The binder covered a largely helical patch of the target, where leucine, proline, tryptophan and isoleucine side chains lay among charged residues, with loops and short strands at the edge. The target was an XRE-family helix-turn-helix domain of a DNA-binding transcriptional regulator from an unclassified Streptomyces.

Target sequence: MLCVDMDKVLKRARSKGIETIPDLAVQTGLSEPTLYRLANGNEPSLPTVWRIARLLGARIESILLEVPTVPGAEADGAPHQRKRPAARRQRTSA

Starting binder, 76 residues: MSDDDEMVEEIKEAFEDFLEEVKERNGKTPKVAEKKFKKFLKAIKKGNMTQSEVLRKFIKIMRAVEKIIAKEKKKE

Predicted starting complex, target first:
């Protein structure tokens, strides 16, 4: 499964003055919920990845990660129950 | 109108952006690229591809186009 490497995206975006997901949303034209879903490891759509890559001037494969199939990840119809969890606090900021 | 139709339109726009960039840099777009793109859209419209499969195929097509262009530049 492919996911967006949001840490890498934000690192590259810093040179453009973009430090937060809300700033990235403004610059890409994507919604904040879309970007937060990517940060949580949800499977991205091609249009979403394309907009991010275009903004950064990056190849789209350079901002993607191959993620091993995780049993819970395939339950995209089911909410991520274990994220319960402080899903928005899996990182130091939400 | 279905959600799949909207996604297909956005993907079409992304591919058109890519082909436009190729044309600007190289003066032309390889005909193979347009063929691959048309097949890609048909597969997506059938609704039998996951988002990761769509992404992988798009990357594969872009790599193939860049490879063809790189070969032509070296000979020219």
């Amino acid at each position: 499964m492919l996911c967006v490497d949001m840490d890498k995206v934000l690192k590259r975006a810093r040179s453009k003055g973009i430090e937060t997901i809300p700033d990235l949303a403004v610059q890409t034209g994507l919604s904040e919920p879309t970007l937060y879903r990517l940060a949580n490891g949800n499977e991205p759509s091609l249009p979403t990845v394309w907009r991010i890559a275009r903004l950064l001037g990056a190849r789209i494969e350079s901002i993607l990660l191959e993620v091993p199939t995780v049993p819970g990840a395939e339950a995209d119809g089911a909410p991520h129950q274990r994220k319960r969890p402080a899903a928005r606090r899996q990182r130091t900021s939400a | 109108m279905s959600d799949d139709d909207e996604m297909v339109e956005e993907i079409k726009e992304a591919f058109e952006d890519f082909l436009e960039e190729v044309k600007e840099r190289n003066g032309k777009t390889p005909k193979v690229a347009e063929k691959k793109f048309k097949k890609f859209l048909k597969a997506i419209k059938k609704g039998n591809m996951t988002q990761s499969e769509v992404l992988r195929k798009f990357i594969k097509i872009m790599r193939a186009v860049e490879k063809i262009i790189a070969k032509e530049k070296k000979k020219e």

The binder met this patch mainly with its first and third helices. Each mutant edited the template, the best binder so far, and was compared with it. Every structure, gain, loss and tie described here was a computational estimate, not a measurement.

## Mutant 1

The edits were Asp17→Glu, Ile59→Asn and Glu66→Gln. In helix 1, Asp17 had touched target Trp50 and formed a salt bridge with Arg54. In helix 3, Ile59 had rested on target Ile60 and Glu61, and Glu66 had paired with target Arg59.

Against the template, predicted binding went heavily in the template's favor. No reliable pose emerged. Removing a hydrophobic side chain and a charge together may have been costly.

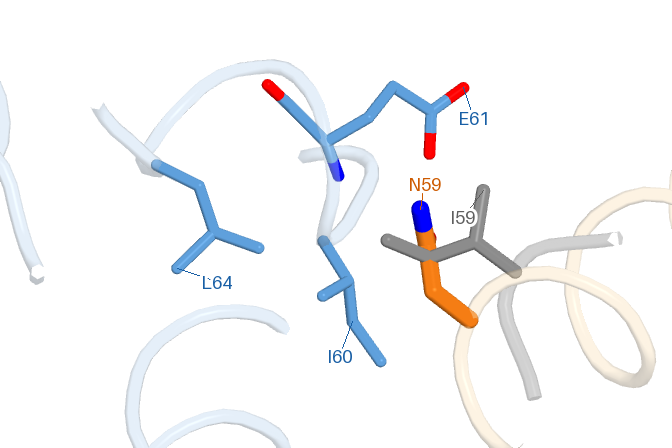
Ile59→Asn near target Ile60, Glu61 and Leu64, with the old side chain gray, the new one orange and target residues blue. Only one of the repeated predictions is pictured each time, with dashes for its possible hydrogen bonds; a bond that most other predictions lack is treated as absent in the text.

## Mutant 2

Met1→Ser changed a loop residue with no lasting target contact, and Ala14→Val a helix 1 residue that had touched only target Trp50.

With these in place, the binder was predicted to outperform the template, and replaced it. Val14 reached target Leu46 and Pro47 as well as Trp50, while Ser1 stayed clear. Fuller hydrophobic packing probably outweighed the loss of Asp17's salt bridge and of binder Phe40's contact with target Leu46.

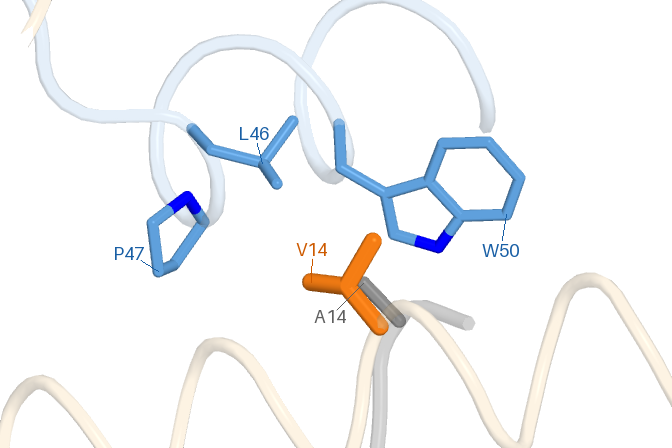
Ala14→Val with target Leu46, Pro47 and Trp50.

## Mutant 3

Arg63→Asn and Glu66→Tyr altered helix 3. Arg63 had paired with target Glu61 close to the like-charged Arg59, which was binder Glu66's partner.

On this prediction, the edits would make binding about the same. Asn63 hydrogen-bonded to target Arg59 and Tyr66 lay against it, perhaps offsetting the lost salt bridges.

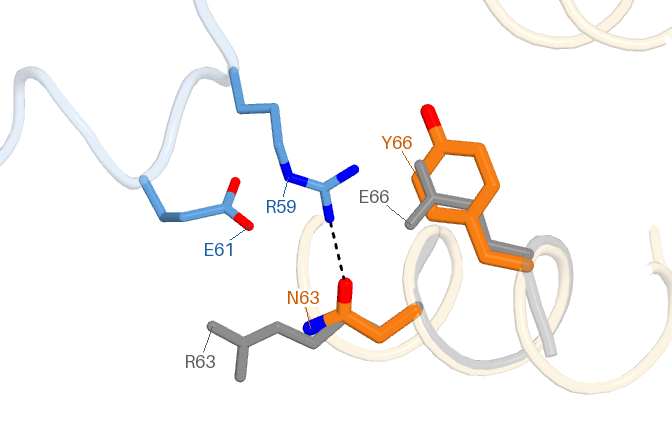
Arg63→Asn and Glu66→Tyr with target Arg59 and Glu61.

## Mutant 4

The edits were Glu10→Thr and Val54→Ala. Glu10, in helix 1, had touched target Pro47, and Val54, in helix 3, target Leu46.

What they did, in the model, was reduce binding. Thr10 still met Pro47, but Ala54 fell short of Leu46. That hydrophobic loss was a plausible cause, even though binder Phe40 regained contact with the leucine.

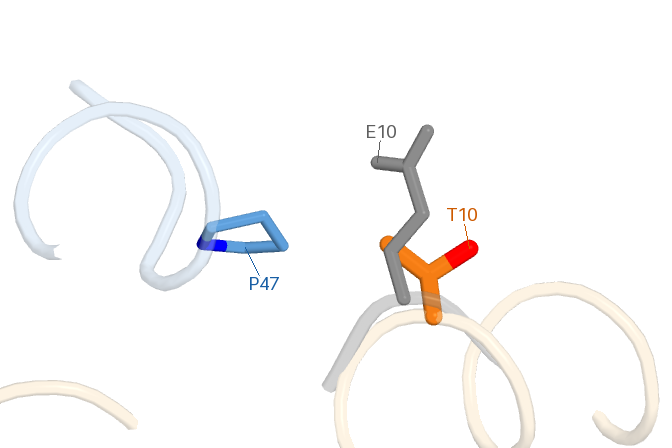
Glu10→Thr with target Pro47.

## Mutant 5

This mutant combined Phe18→Ser, Glu21→Pro and Glu66→Asp. Phe18 and Glu21 had lain against target Trp50, with Glu21 also bridging to Arg54. Binder Glu66 had paired with target Arg59.

Mutant versus template in computed binding: advantage to the template. Asp66 kept its salt bridge and Ser18 still touched the tryptophan, but Pro21 lost contact. Serine offers little packing surface and proline disrupts helices, so either could have contributed.

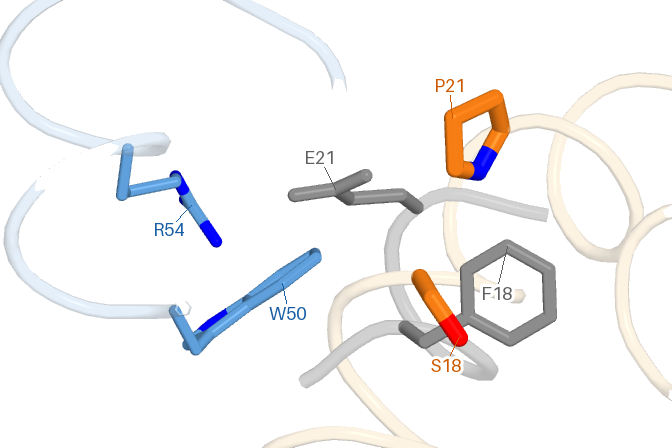
Phe18→Ser and Glu21→Pro with target Trp50 and Arg54.

## Mutant 6

Ser52→Tyr came with Glu66→Asp. Ser52, in helix 3, had hydrogen-bonded to target Glu43 and the Leu2 backbone, and Glu66 had bridged to target Arg59.

So edited, the binder was expected to match the template. Tyr52 lay against target Met1, Leu2 and Glu66, hydrogen-bonding to the last, and Asp66 kept the bridge. The ring's contacts apparently stood in for the serine's.

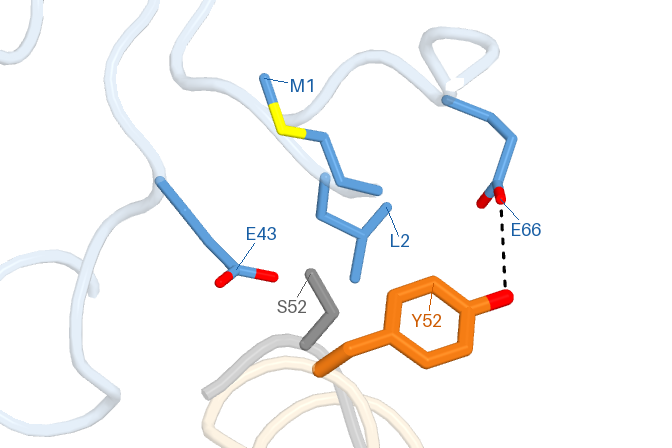
Ser52→Tyr with target Met1, Leu2, Glu43 and Glu66.

## Mutant 7

The edits were Val14→Ala and Phe58→Tyr. Both residues had touched target Leu46 and Trp50; Val14 had also reached Pro47, and Phe58, from helix 3, Ile60.

The prediction was that binding would be far weaker. The pose shifted, Ala14 kept only Trp50, and both Tyr58 and binder Phe18 lost that ring. Beyond undoing the valine's packing, the mutant may have suffered from a hydroxyl in nonpolar surroundings.

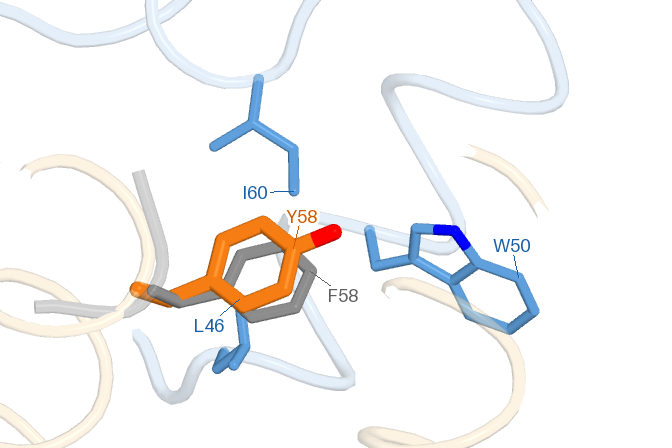
Phe58→Tyr with target Leu46, Trp50 and Ile60.

## Mutant 8

Val14→Leu and Asp17→Lys changed neighbors on helix 1. Val14 had met target Leu46, Pro47 and Trp50, and Asp17 only Trp50.

Their computed effect was to reduce binding. Both new side chains kept the same partners, leaving no obvious explanation. Leucine may have fitted less well, or lysine may have been unwelcome near target Arg54.

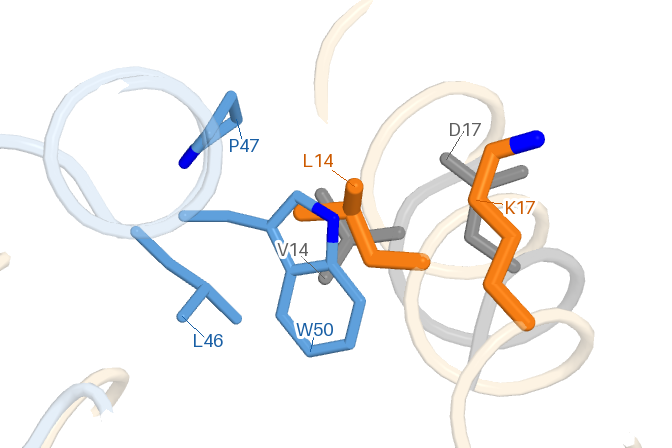
Val14→Leu and Asp17→Lys with target Leu46, Pro47 and Trp50.

## Mutant 9

The edits were Glu21→Arg and Leu55→Ala. Glu21 had touched target Trp50 and paired with Arg54. Leu55, in helix 3, had nestled among target Leu2, Pro44, Leu46 and Val49.

Against the template, predicted binding was a tie. Arg21 lay along target Arg54 despite their like charges, and Ala55 only grazed Leu2 and Leu46. The contacts did not explain why so much packing could go; the edits may have offset each other.

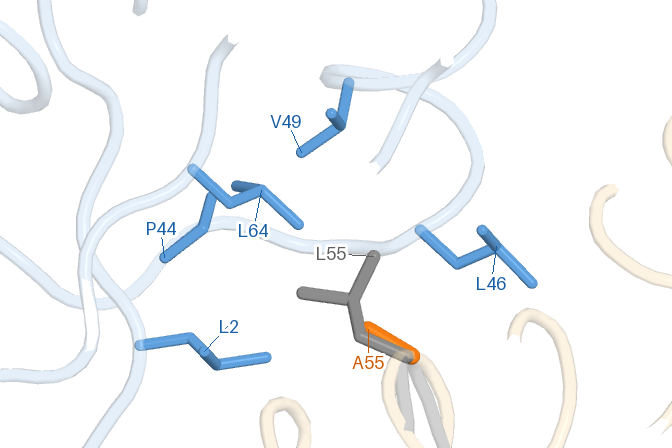
Leu55→Ala with target Leu2, Pro44, Leu46, Val49 and Leu64.

## Mutant 10

Glu21→Asp shortened the partner of target Trp50 and Arg54. Arg56→Met replaced a helix 3 residue that had touched target Leu2 and paired with target Glu66.

With both in place, the modelled binder matched the template. Asp21 lost contact, but binder Asp17 picked up the bridge to Arg54, possibly compensating. Met56 kept Leu2, suggesting that its predecessor's salt bridge was dispensable.

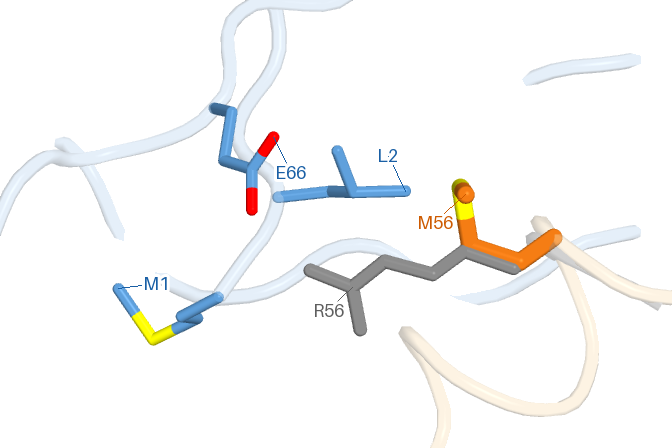
Arg56→Met with target Met1, Leu2 and Glu66.

## Mutant 11

Helix 1 received Glu10→Asp, Asp17→Glu and Glu21→Leu. Glu10 had touched target Pro47, the other two Trp50, and Glu21 had also bridged to Arg54.

On this prediction, binding would be essentially unchanged. Asp10 and Leu21 kept the nonpolar contacts, while the longer Glu17 hydrogen-bonded to Trp50 and took over the salt bridge, seemingly an even exchange.

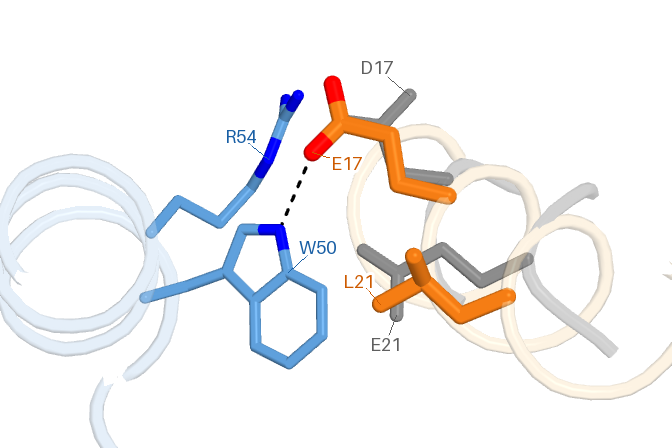
Asp17→Glu and Glu21→Leu with target Trp50 and Arg54.

## Mutant 12

The edits were Glu21→Arg and Met62→Ser. Glu21 had engaged target Trp50 and Arg54, while Met62, in helix 3, had only brushed target Trp50, Ile60 and Glu61.

What the pair did was boost predicted binding, and this became the template. Arg21 again lay against Arg54, and Ser62 made no lasting contact. Arginines can stack their flat ends despite their charge, which may have helped, but neither edit was tested alone.

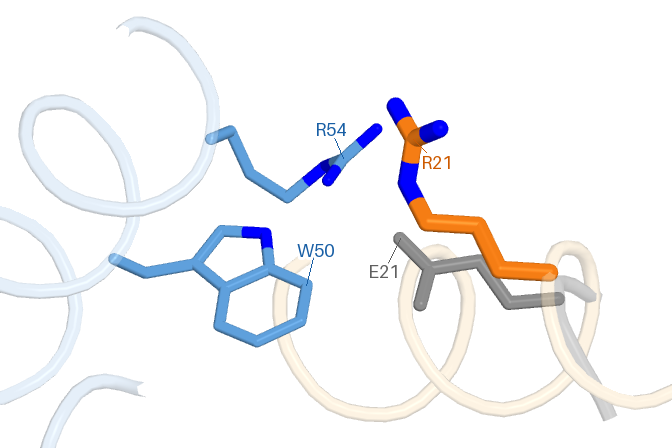
Glu21→Arg with target Trp50 and Arg54.

## Mutant 13

Phe18→Leu and Arg21→Ala shrank the helix 1 residues that had rested on target Trp50 and Arg54, respectively.

Mutant versus template: a large predicted advantage to the template. Leu18 still touched Trp50, while Ala21 reached nothing. Since Asp21 had been tolerated without contact in an earlier template, losing the aromatic ring at 18 probably contributed.

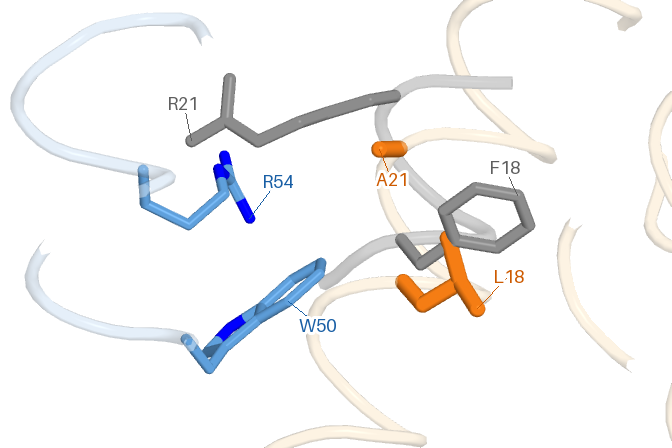
Arg21→Ala and Phe18→Leu with target Trp50 and Arg54.

## Mutant 14

The edits were Asp17→Glu, Phe18→Tyr and Ser52→Glu. Asp17 and Phe18 had touched target Trp50, Asp17 now with a hydrogen bond. Ser52 had hydrogen-bonded to target Leu2 and Glu43.

Carrying all three, the binder outperformed the template in the prediction and succeeded it. Glu17 and Tyr18 kept their predecessors' contacts, while Glu52 gave up the hydrogen bonds and sat near the like-charged Glu43. The contacts did not account for the gain.

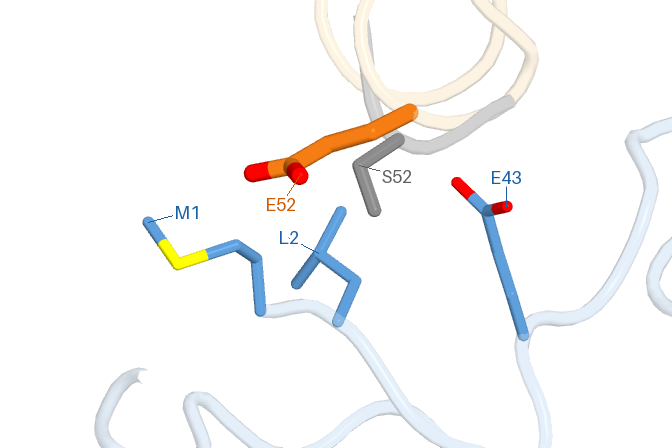
Ser52→Glu with target Met1, Leu2 and Glu43.

## Mutant 15

Val14→Ile and Tyr18→Trp enlarged two residues that had met target Trp50, Val14 also touching Leu46 and Pro47.

According to the model, they would make binding much weaker. Both kept their partners, but binder Met7 and Ile11 lost target Pro47, with Ile11 meeting Leu46 instead. The extra bulk may have nudged helix 1 out of place.

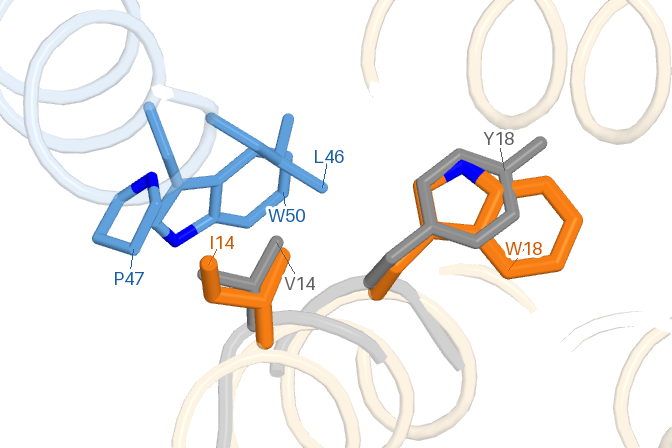
Val14→Ile and Tyr18→Trp with target Leu46, Pro47 and Trp50.

## Mutant 16

The edits were Phe15→Trp, Tyr18→Phe and Phe58→Tyr. Phe15, in helix 1, had grazed target Leu46, Tyr18 had touched Trp50, and Phe58 had met both, plus Ile60.

Their effect was to cut predicted binding sharply. Trp15 and Phe18 had no lasting target contact, and Glu17 lost its hydrogen bond. Tyr58 missed Trp50 as in mutant 7, adding to the suspicion that its hydroxyl fitted poorly.

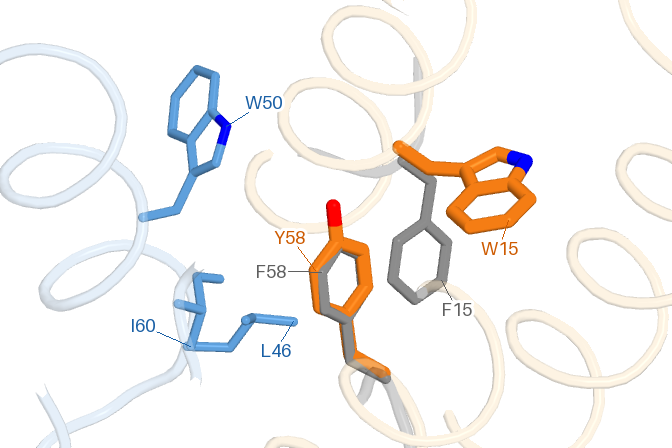
Phe58→Tyr and Phe15→Trp with target Leu46, Trp50 and Ile60.

## Mutant 17

Helix 3 received Gln51→His and Ile59→Arg. Gln51 had touched target Ser45, and Ile59 target Ile60 and Glu61.

Against the template, computed binding was far behind. His51 lost contact, binder Arg59 turned up at target Pro47, and binder Leu55 left target Leu2. A long, charged side chain probably substituted badly for a compact hydrophobic one.

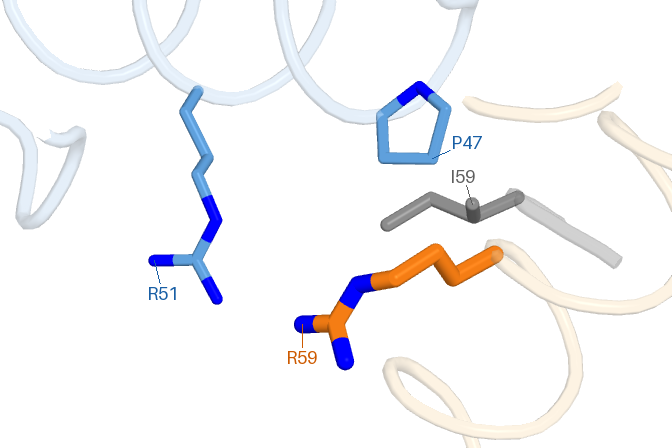
Ile59→Arg with target Pro47 and Arg51, the old binder laid onto the new pose.

## Mutant 18

The edits were Tyr18→Asn, Arg56→Lys and Glu66→Met. Tyr18 had rested on target Trp50, Arg56 had engaged target Leu2 and Glu66, and binder Glu66 had skimmed target Arg59.

With these in place, the binder was predicted to fall far short of the template, and could not be placed with confidence. Positions 56 and 66 had tolerated other changes, so the lost ring at 18 was the likeliest cause.

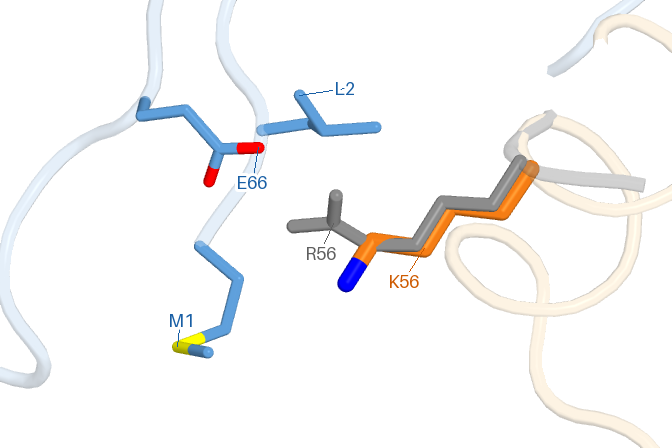
Arg56→Lys with target Met1, Leu2 and Glu66, the mutant laid onto the earlier design's pose.

## Mutant 19

This mutant combined Phe15→Ala, Gln51→Asn and Ile59→Arg. Phe15 had grazed target Leu46, Gln51 had touched Ser45, and Ile59 had lain on Ile60 and Glu61.

On this prediction, binding would be weaker. Ala15 lost contact and Asn51 kept Ser45. Binder Arg59 touched target Leu2 and Glu61 and bridged to target Glu66, but left Ile60. The new salt bridge apparently did not repay the lost packing.

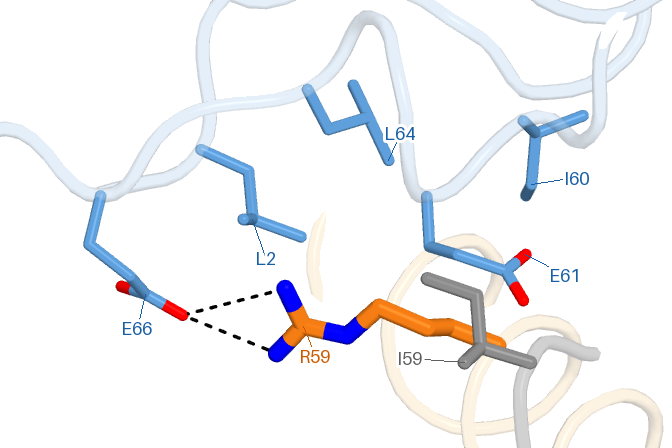
Ile59→Arg with target Leu2, Ile60, Glu61, Leu64 and Glu66.

## The final binder

Mutant 14 was the best overall, with a confidently modelled interface and far better predicted binding than the start. It carried Met1→Ser, Ala14→Val, Asp17→Glu, Phe18→Tyr, Glu21→Arg, Ser52→Glu and Met62→Ser.

Final sequence: SSDDDEMVEEIKEVFEEYLERVKERNGKTPKVAEKKFKKFLKAIKKGNMTQEEVLRKFIKISRAVEKIIAKEKKKE

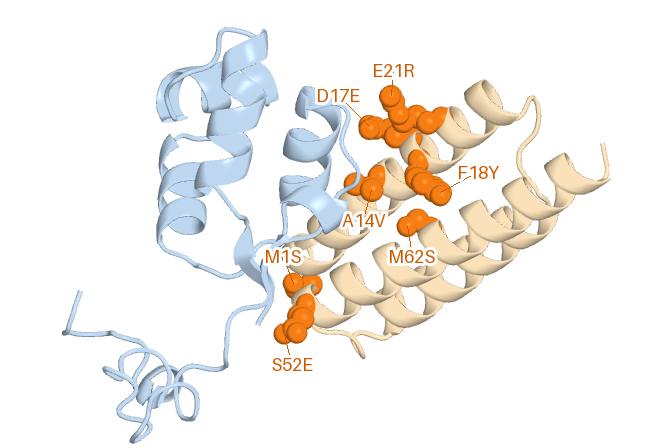
The final complex, target pale blue and binder pale orange, with side chains that differ from the start as orange spheres.

## What the target wanted

The predictions favored close hydrophobic packing around target Leu46, Pro47, Trp50 and Ile60, though every mutant combined edits, so single-site preferences remained inferences. On binder helix 1, they favored valine at 14 and phenylalanine or tyrosine at 18, with an acid at 17 and arginine at 21 facing target Trp50 and Arg54. On helix 3, they favored keeping Val54, Phe58 and Ile59. Binder positions 52, 56, 63 and 66 accepted varied chemistry, and individual salt bridges seemed replaceable.

The changes to avoid, all found in mutants with weaker predicted binding, were alanine or larger side chains at 14, tryptophan or nonaromatic residues at 18, lysine at 17, proline at 21, alanine at 54, tyrosine at 58, and polar or charged residues at 59.